Side-chain preferences of a minibinder against a LytR/AlgR-like response regulator

A phenylalanine projecting from a target helix distinguished this site, where hydrophobic side chains lay beside a strand available for backbone pairing. The target was a Bacillota protein, or possibly one domain of it, similar to response regulators of the LytR/AlgR family. All structures and binding effects described here were computed rather than measured, and may be mistaken.

Target sequence: MKVKLICSNTYQLLLKDFLESRDFQISEQAEFSLVEKGEEIPKDGISIVFNSHKIDQLISFLENKLLNEKPREEKSMQDHLIGQLDENYEIVNYKDIILFEAQNSIIYARANNKKYRVKEKLYQLEEELAAEGFVRINKSEIVNILHIKEIVPWFNGRLLLKLDNKREVEVSRSYAGDFKDFLGL

Starting minibinder, 70 residues: MIRRYFLDESRFRGNFRGLSRRLVRRLRALDPDVTEYDVIFPESSPLRGFLLRVIFRSPRSVVIFLEDRR

This is the structural model for those sequences.
């Protein structure tokens, strides 16, 4: 993972050694910057400002670990959601869902050649299902990467996705970066 | 002026890069006129002793300060 490090000479070698031991790659062209409080903050991108007197807090944030505690185990064994089709409810496995889409303020899941209404909002699905391979591609759609057949570069920094069900969906310019990172492209 | 955002970390997965990007996207979508948030972690979080002060300086720039939760 690429990161730009902006800190005093006092901490430069220590933080460099730590970051590289954790599979970070220090780069002057990284979108993420780690900036010691009091240093000049880059003009663009995401800058995380840390206090050098509280380095343990930076380390905890980077590793997403409890301060003096074990990581909490997630209790999620769930591999499905409840979808509504007409007046009936069905269990819909995540692996069978091709995409979620918003239409007229209603969220639908497309799976098994059906269009299920779901109670969740797009931002909830994005958060909850990221580990299951679901990534938001524009304002109104979330795609399951397992159902992407082809990714085609498109005009104005956009991407066109050709899906298993012959549908084609757009990754908008503002989402293309996150989409590529999600896939490791 | 400063809004509070209570993070449901139990629903976030992935590394800090993914968390930071998703958090920034969420906050930008809540209210385009708000430029500053205090992000509060739940008591069950390993990060519960912090807050994140998120400042949107421009459409292309966001600064996240790691602060003590007080």
């Amino acid at each position: 993972m690429k990161v730009k490090l902006i800190c005093s000479n006092t901490y430069q070698l220590l933080l460099k050694d730590f970051l590289e031991s954790r599979d970070f790659q220090i780069s002057e062209q990284a979108e993420f910057s780690l900036v010691e409080k009091g240093e000049e903050i880059p003009k663009d991108g995401i800058s995380i400002v840390f206090n050098s007197h509280k380095i343990d807090q930076l380390i905890s944030f980077l590793e997403n670990k409890l301060l003096n505690e074990k990581p909490r185990e997630e209790k999620s064994m769930q591999d499905h959601l409840i979808g509504q089709l007409d007046e009936n409810y069905e269990i819909v496995n995540y692996k069978d869902i091709i995409l979620f889409e918003a239409q007229n303020s209603i969220i639908y899941a497309r799976a098994n050649n059906k269009k299920y209404r779901v109670k969740e909002k797009l931002y909830q699905l994005e958060e909850e299902l990221a580990a299951e391979g679901f990534v938001r591609i524009n304002k109104s759609e979330i795609v399951n990467i397992l159902h992407i057949k082809e990714i085609v570069p498109w005009f104005n920094g956009r991407l066109l996705l050709k899906l298993d069900n012959k549908r084609e969906v757009e990754v908008s310019r503002s989402y293309a970066g996150d989409f590529k990172d999600f896939l490791g492209l | 002026m400063i809004r509070r955002y209570f993070l449901d970390e139990s629903r976030f997965r992935g590394n800090f890069r993914g968390l930071s990007r998703r958090l920034v996207r969420r906050l930008r979508a809540l209210d385009p006129d708000v430029t500053e948030y205090d992000v509060i972690f739940p008591e069950s979080s390993p990060l519960r002793g912090f807050l994140l002060r998120v400042i949107f300086r421009s459409p292309r720039s966001v600064v996240i300060f790691l602060e003590d939760r007080r």

That phenylalanine, target Phe61, initially met binder Phe16, Leu47, Leu52 and Leu66. The binder's first helix lay against target Met1, Phe24 and Phe32, while its fourth strand paired with the backbone of target Gly45, Ser47 and Val49. Each step was compared with the parent, meaning the best design up to that point.

1. L19F enlarged a leucine in the binder's first helix that had no persistent contact with the target. The variant ranked level with the parent and was set aside. Phe19 reached target Phe61 and Leu67, but the salt bridge between binder Arg60 and target Asp44 disappeared, perhaps offsetting the added packing.

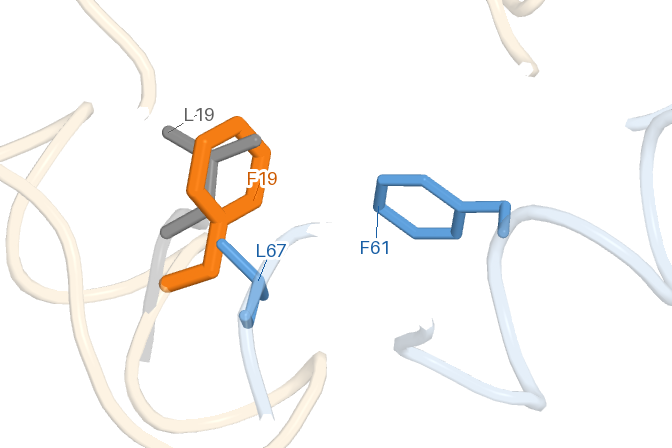
L19F beside target Phe61 and Leu67, with the old side chain in gray, the new one in orange and target residues in blue. Dashes in these pictures mark polar contacts in a single prediction; the description keeps to bonds found in a majority of the models.

2. R17A/L19F combined the same mutation with shortening of binder Arg17, which had rested against target Met1 and Phe32 and formed a salt bridge with Asp181. The pair scored above the parent and replaced it. Ala17 still met Met1 and Phe32, while Phe19 only grazed target Phe61. Since L19F alone had been neutral, the gain pointed to R17A, at least alongside Phe19. A small, helix-favoring residue may have fitted this hydrophobic surface more easily.

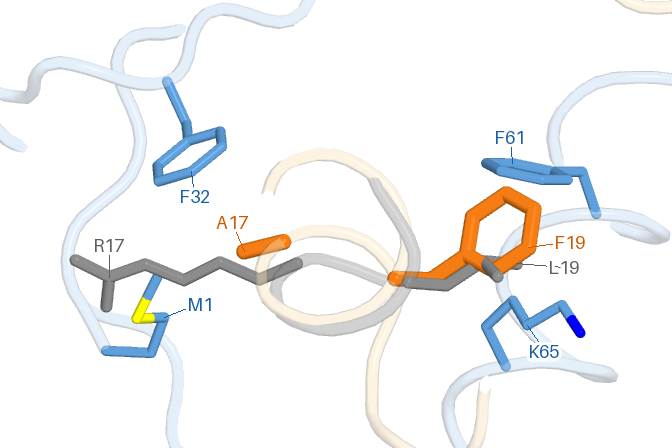
R17A/L19F with target Met1, Phe32, Phe61 and Lys65.

3. N15Y placed an aromatic ring in a binder loop, where asparagine had contacted target Phe24. Predicted binding was essentially unchanged, and the parent stayed. The binder shifted on the target, and Tyr15 merely brushed target Glu69, apparently finding no pocket for its ring.

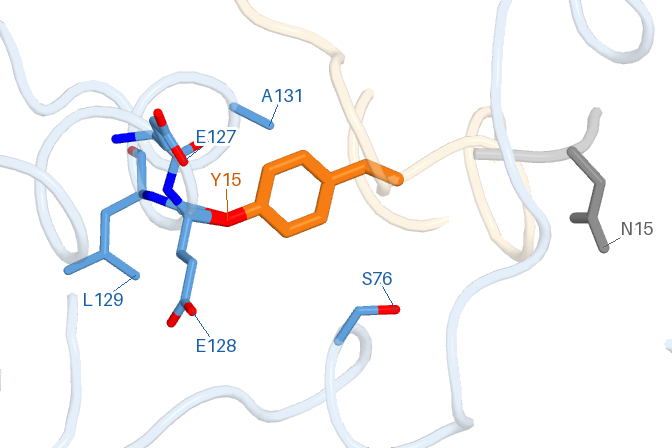
N15Y with target Ser76, Glu127, Glu128, Leu129 and Ala131.

4. E9D shortened an acidic binder loop residue that lay in marginal contact with target Asn64. This variant scored about the same as the parent and was not kept. Asp9 touched target Leu67 just as lightly, suggesting that reach mattered little while the charge was preserved.

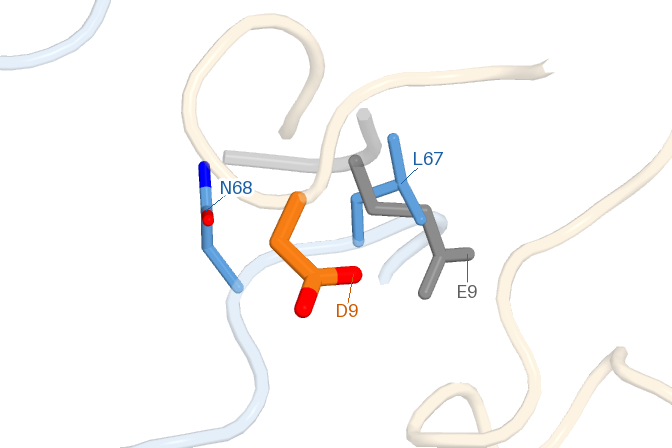
E9D with target Leu67 and Asn68.

5. R22L exchanged charge for hydrophobic bulk at a binder helix position that held no stable target contact in the parent. The ranking hardly moved, so arginine remained. Leu22 also failed to engage the target, which probably accounted for the indifference.

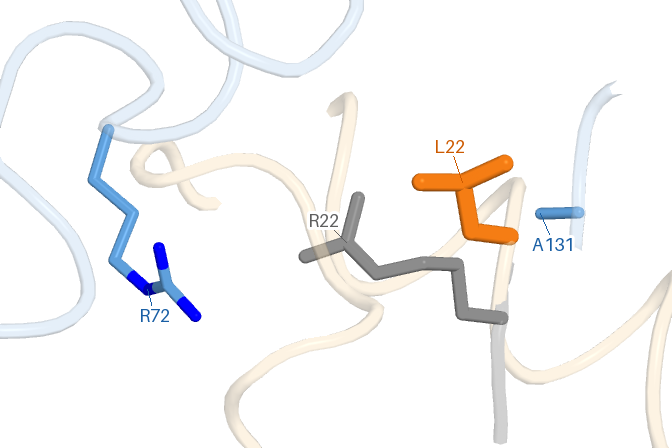
R22L with target Arg72 and Ala131.

6. E9K reversed the charge of binder Glu9, the loop residue that skimmed target Asn64. It ranked far worse than the parent and was discarded. The binder could no longer be placed reliably, leaving no contacts to interpret. Given that aspartate had been tolerated, the positive charge was a plausible cause, perhaps through repulsion from nearby target Lys65.

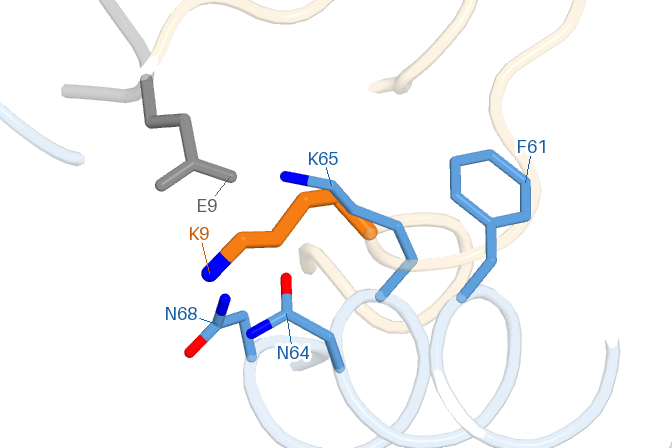
E9K with target Phe61, Asn64, Lys65 and Asn68.

7. R11F substituted phenylalanine for a binder loop arginine with no regular partner on the target. Predicted binding was neither appreciably stronger nor weaker, and the parent was retained. Phe11 stayed clear of the interface. Elsewhere, binder Phe16 gained contact with target Met1 while binder Val24 lost target Ile46, an apparently even exchange.

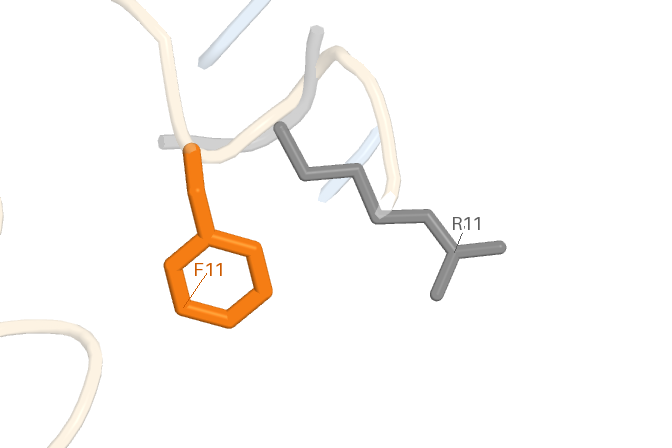
R11F, with no target residue near enough to be drawn.

8. V62L lengthened a side chain in the binder's fourth strand, at a residue whose backbone hydrogen-bonded to target Gly45 and Ser47. The variant scored below the parent and was dropped. Leu62 preserved those bonds and added packing against target Ile46, but binder Phe16, Ala17 and Val24 lost contact with target Leu62, Met1 and Ile46, respectively. The extra bulk may have nudged the binder's helix out of place.

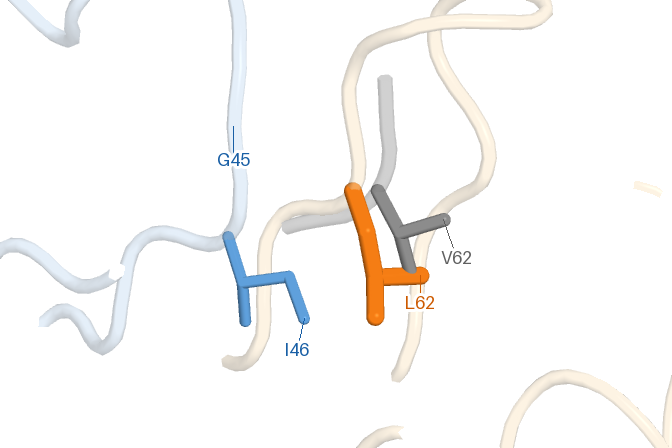
V62L with target Gly45 and Ile46.

9. L66T introduced a smaller, polar residue farther along that strand, where binder Leu66 had nestled against target Gln57, Leu58 and Phe61 and paired with the Val49 backbone. The mutation was predicted to diminish binding and was not adopted. Thr66 kept only the backbone pairing, the binder shifted, and its Leu47 parted from target Asn64. Threonine probably could not fill the largely hydrophobic space that leucine had occupied.

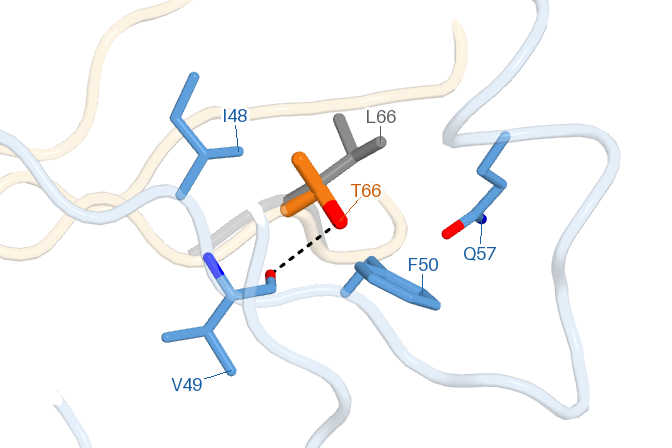
L66T with target Ile48, Val49, Phe50 and Gln57.

10. I64L moved the side-chain branch of binder Ile64, which lay against target Ile48 and made backbone hydrogen bonds with Ser47 and Val49. Leucine ranked lower, so isoleucine stayed. All those interactions survived, and binder Val62 even gained contact with target Ile46, so the contacts did not explain the result. The preference of β-branched residues for strands offered one possible reason.

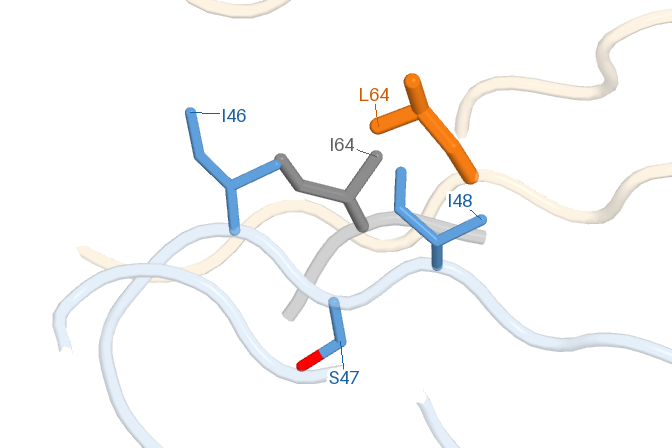
I64L with target Ile46, Ser47 and Ile48.

11. F16H/R21A altered two residues in the binder's helix. Phe16 had been seated among target Leu19, Phe24, Phe61 and Leu62, whereas Arg21 had only glancing contact with target Met1, Phe32 and Ile46. Predicted binding was much weaker, and both mutations were rejected. No dependable arrangement of the complex emerged. Putting polar histidine into a hydrophobic cluster seemed the likelier cause, although neither mutation was tested alone.

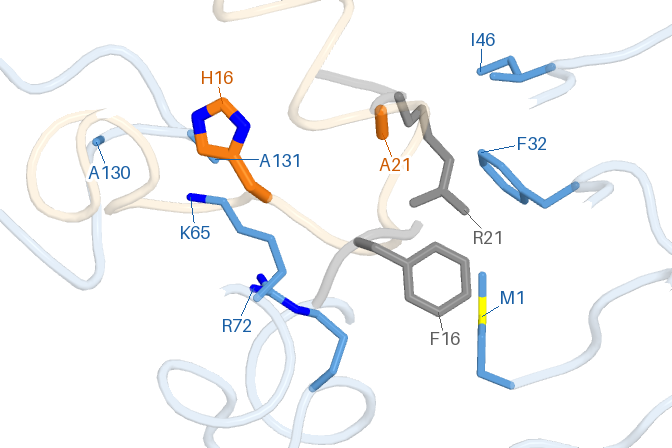
F16H/R21A with target Met1, Phe32, Ile46, Lys65, Arg72, Ala130 and Ala131.

12. N15G removed the binder loop side chain that touched target Phe24. This variant ranked higher and became the parent. Gly15 made only faint contact with target Asn64 and Leu67, but the binder repositioned, bringing its Phe16, Arg21 and Leu47 against target Met1, Glu31 and Ser60, respectively. Binder Val24 and Ile64 meanwhile lost their packing with target Ile46 and Ile48. As tyrosine had made no difference here, the benefit may have come from glycine's backbone freedom just before the helix.

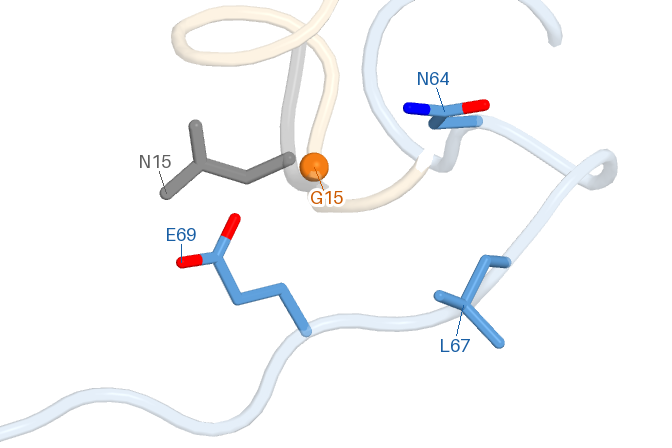
N15G with target Asn64, Leu67 and Glu69.

13. L66V shortened binder Leu66 while keeping it nonpolar. In this parent, the leucine contacted target Ile48, Leu58 and Phe61 and hydrogen-bonded to the Val49 backbone. The variant ranked worse and was abandoned. Val66 retained only the Phe61 contact. Binder Phe19 also moved from target Phe61 to Lys65, binder Phe41 reached Phe61, and binder Leu47 left target Ser60. Together with the threonine result, this suggested that the position needed leucine's reach, and that hydrophobicity alone was insufficient.

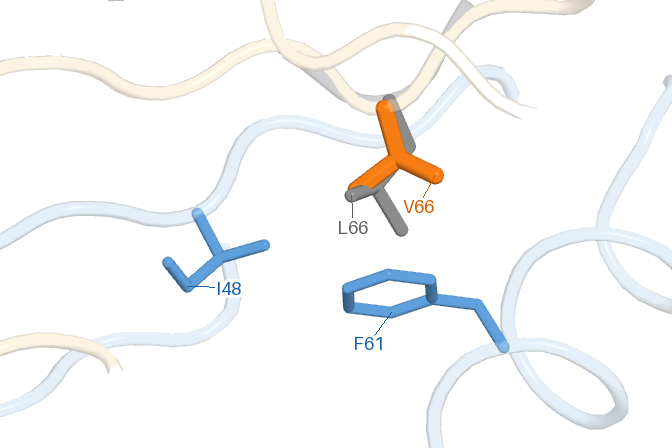
L66V with target Ile48 and Phe61.

14. F50L replaced a ring in the binder's third strand that had leaned on target Gln57, Ser60 and Phe61. The mutation was predicted to boost binding and was carried forward. Leu50 kept Gln57 and Phe61 but gave up Ser60, while target Ile48 regained contact with binder Ile64 and lost it with binder Phe16. The smaller hydrophobic side chain may have let the binder's sheet settle more comfortably against the target.

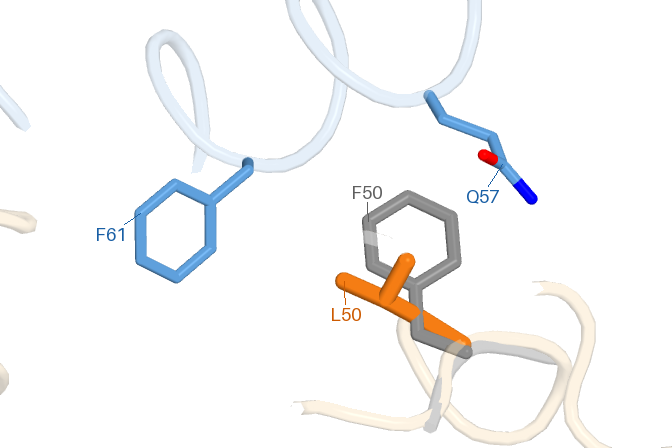
F50L with target Gln57 and Phe61.

15. R11E reversed the charge of binder Arg11, which still lacked any lasting target contact. It scored on a par with the parent and was not retained. Glu11 found no partner either. With phenylalanine also neutral, this loop position appeared to lie outside the interface.

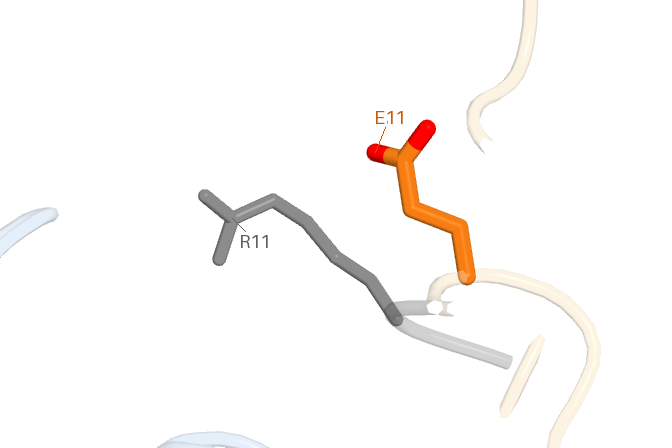
R11E, with no target residue close enough to appear.

16. V63S put a small polar residue in the binder's fourth strand, where valine had packed against target Ile41. The ranking was much the same, leaving the parent in place. Ser63 only brushed target Ile41, Ser47 and Val49. However, binder Ser61 gained a hydrogen bond to the target Pro42 backbone and contact with Lys43, and binder Glu67 formed a salt bridge with target Lys37. These additions may have compensated for the reduced packing.

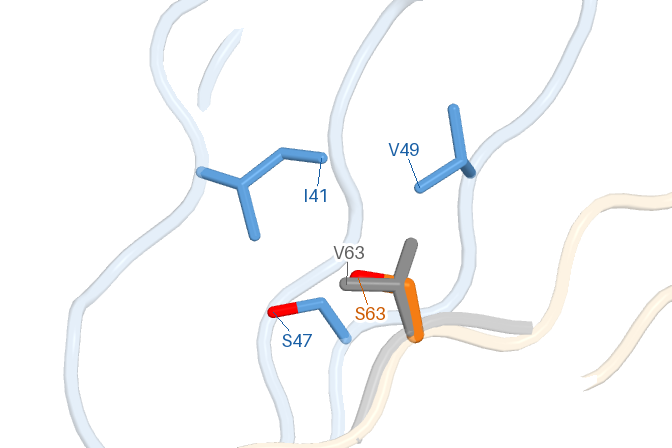
V63S with target Ile41, Ser47 and Val49.

The best design overall came from step 14 and carried N15G/R17A/L19F/F50L. It ranked far above the starting minibinder, and its interface was predicted with confidence.

Final sequence: MIRRYFLDESRFRGGFAGFSRRLVRRLRALDPDVTEYDVIFPESSPLRGLLLRVIFRSPRSVVIFLEDRR

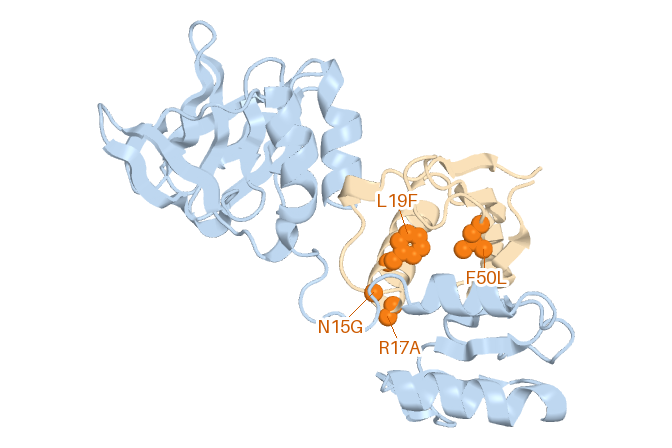
The whole final complex, with the target in pale blue, the binder in pale orange and side chains that differ from the start as orange spheres.

Taken together, the predictions favored a binder strand paired with target Gly45, Ser47 and Val49, flanked by hydrophobic packing around target Phe61. Along that strand they preferred β-branched Val62 and Ile64, followed by the longer Leu66 to reach target Ile48, Leu58 and Phe61. In the binder's helix, the favored arrangement placed aromatic Phe16 among target Phe24, Phe32 and Phe61, with flexible Gly15 before it and small Ala17 after it. Leucine was preferred to phenylalanine at binder position 50. Salt bridges from binder Arg21, Arg60 and Asp68 to target Glu31, Asp44 and Lys54 bordered the modelled interface, although none was tested in isolation. Binder positions 11, 19, 22 and 63 tolerated the substitutions tried. The predictions argued against lysine at binder position 9, leucine at 62 or 64, shorter side chains at 66, and the combination F16H/R21A.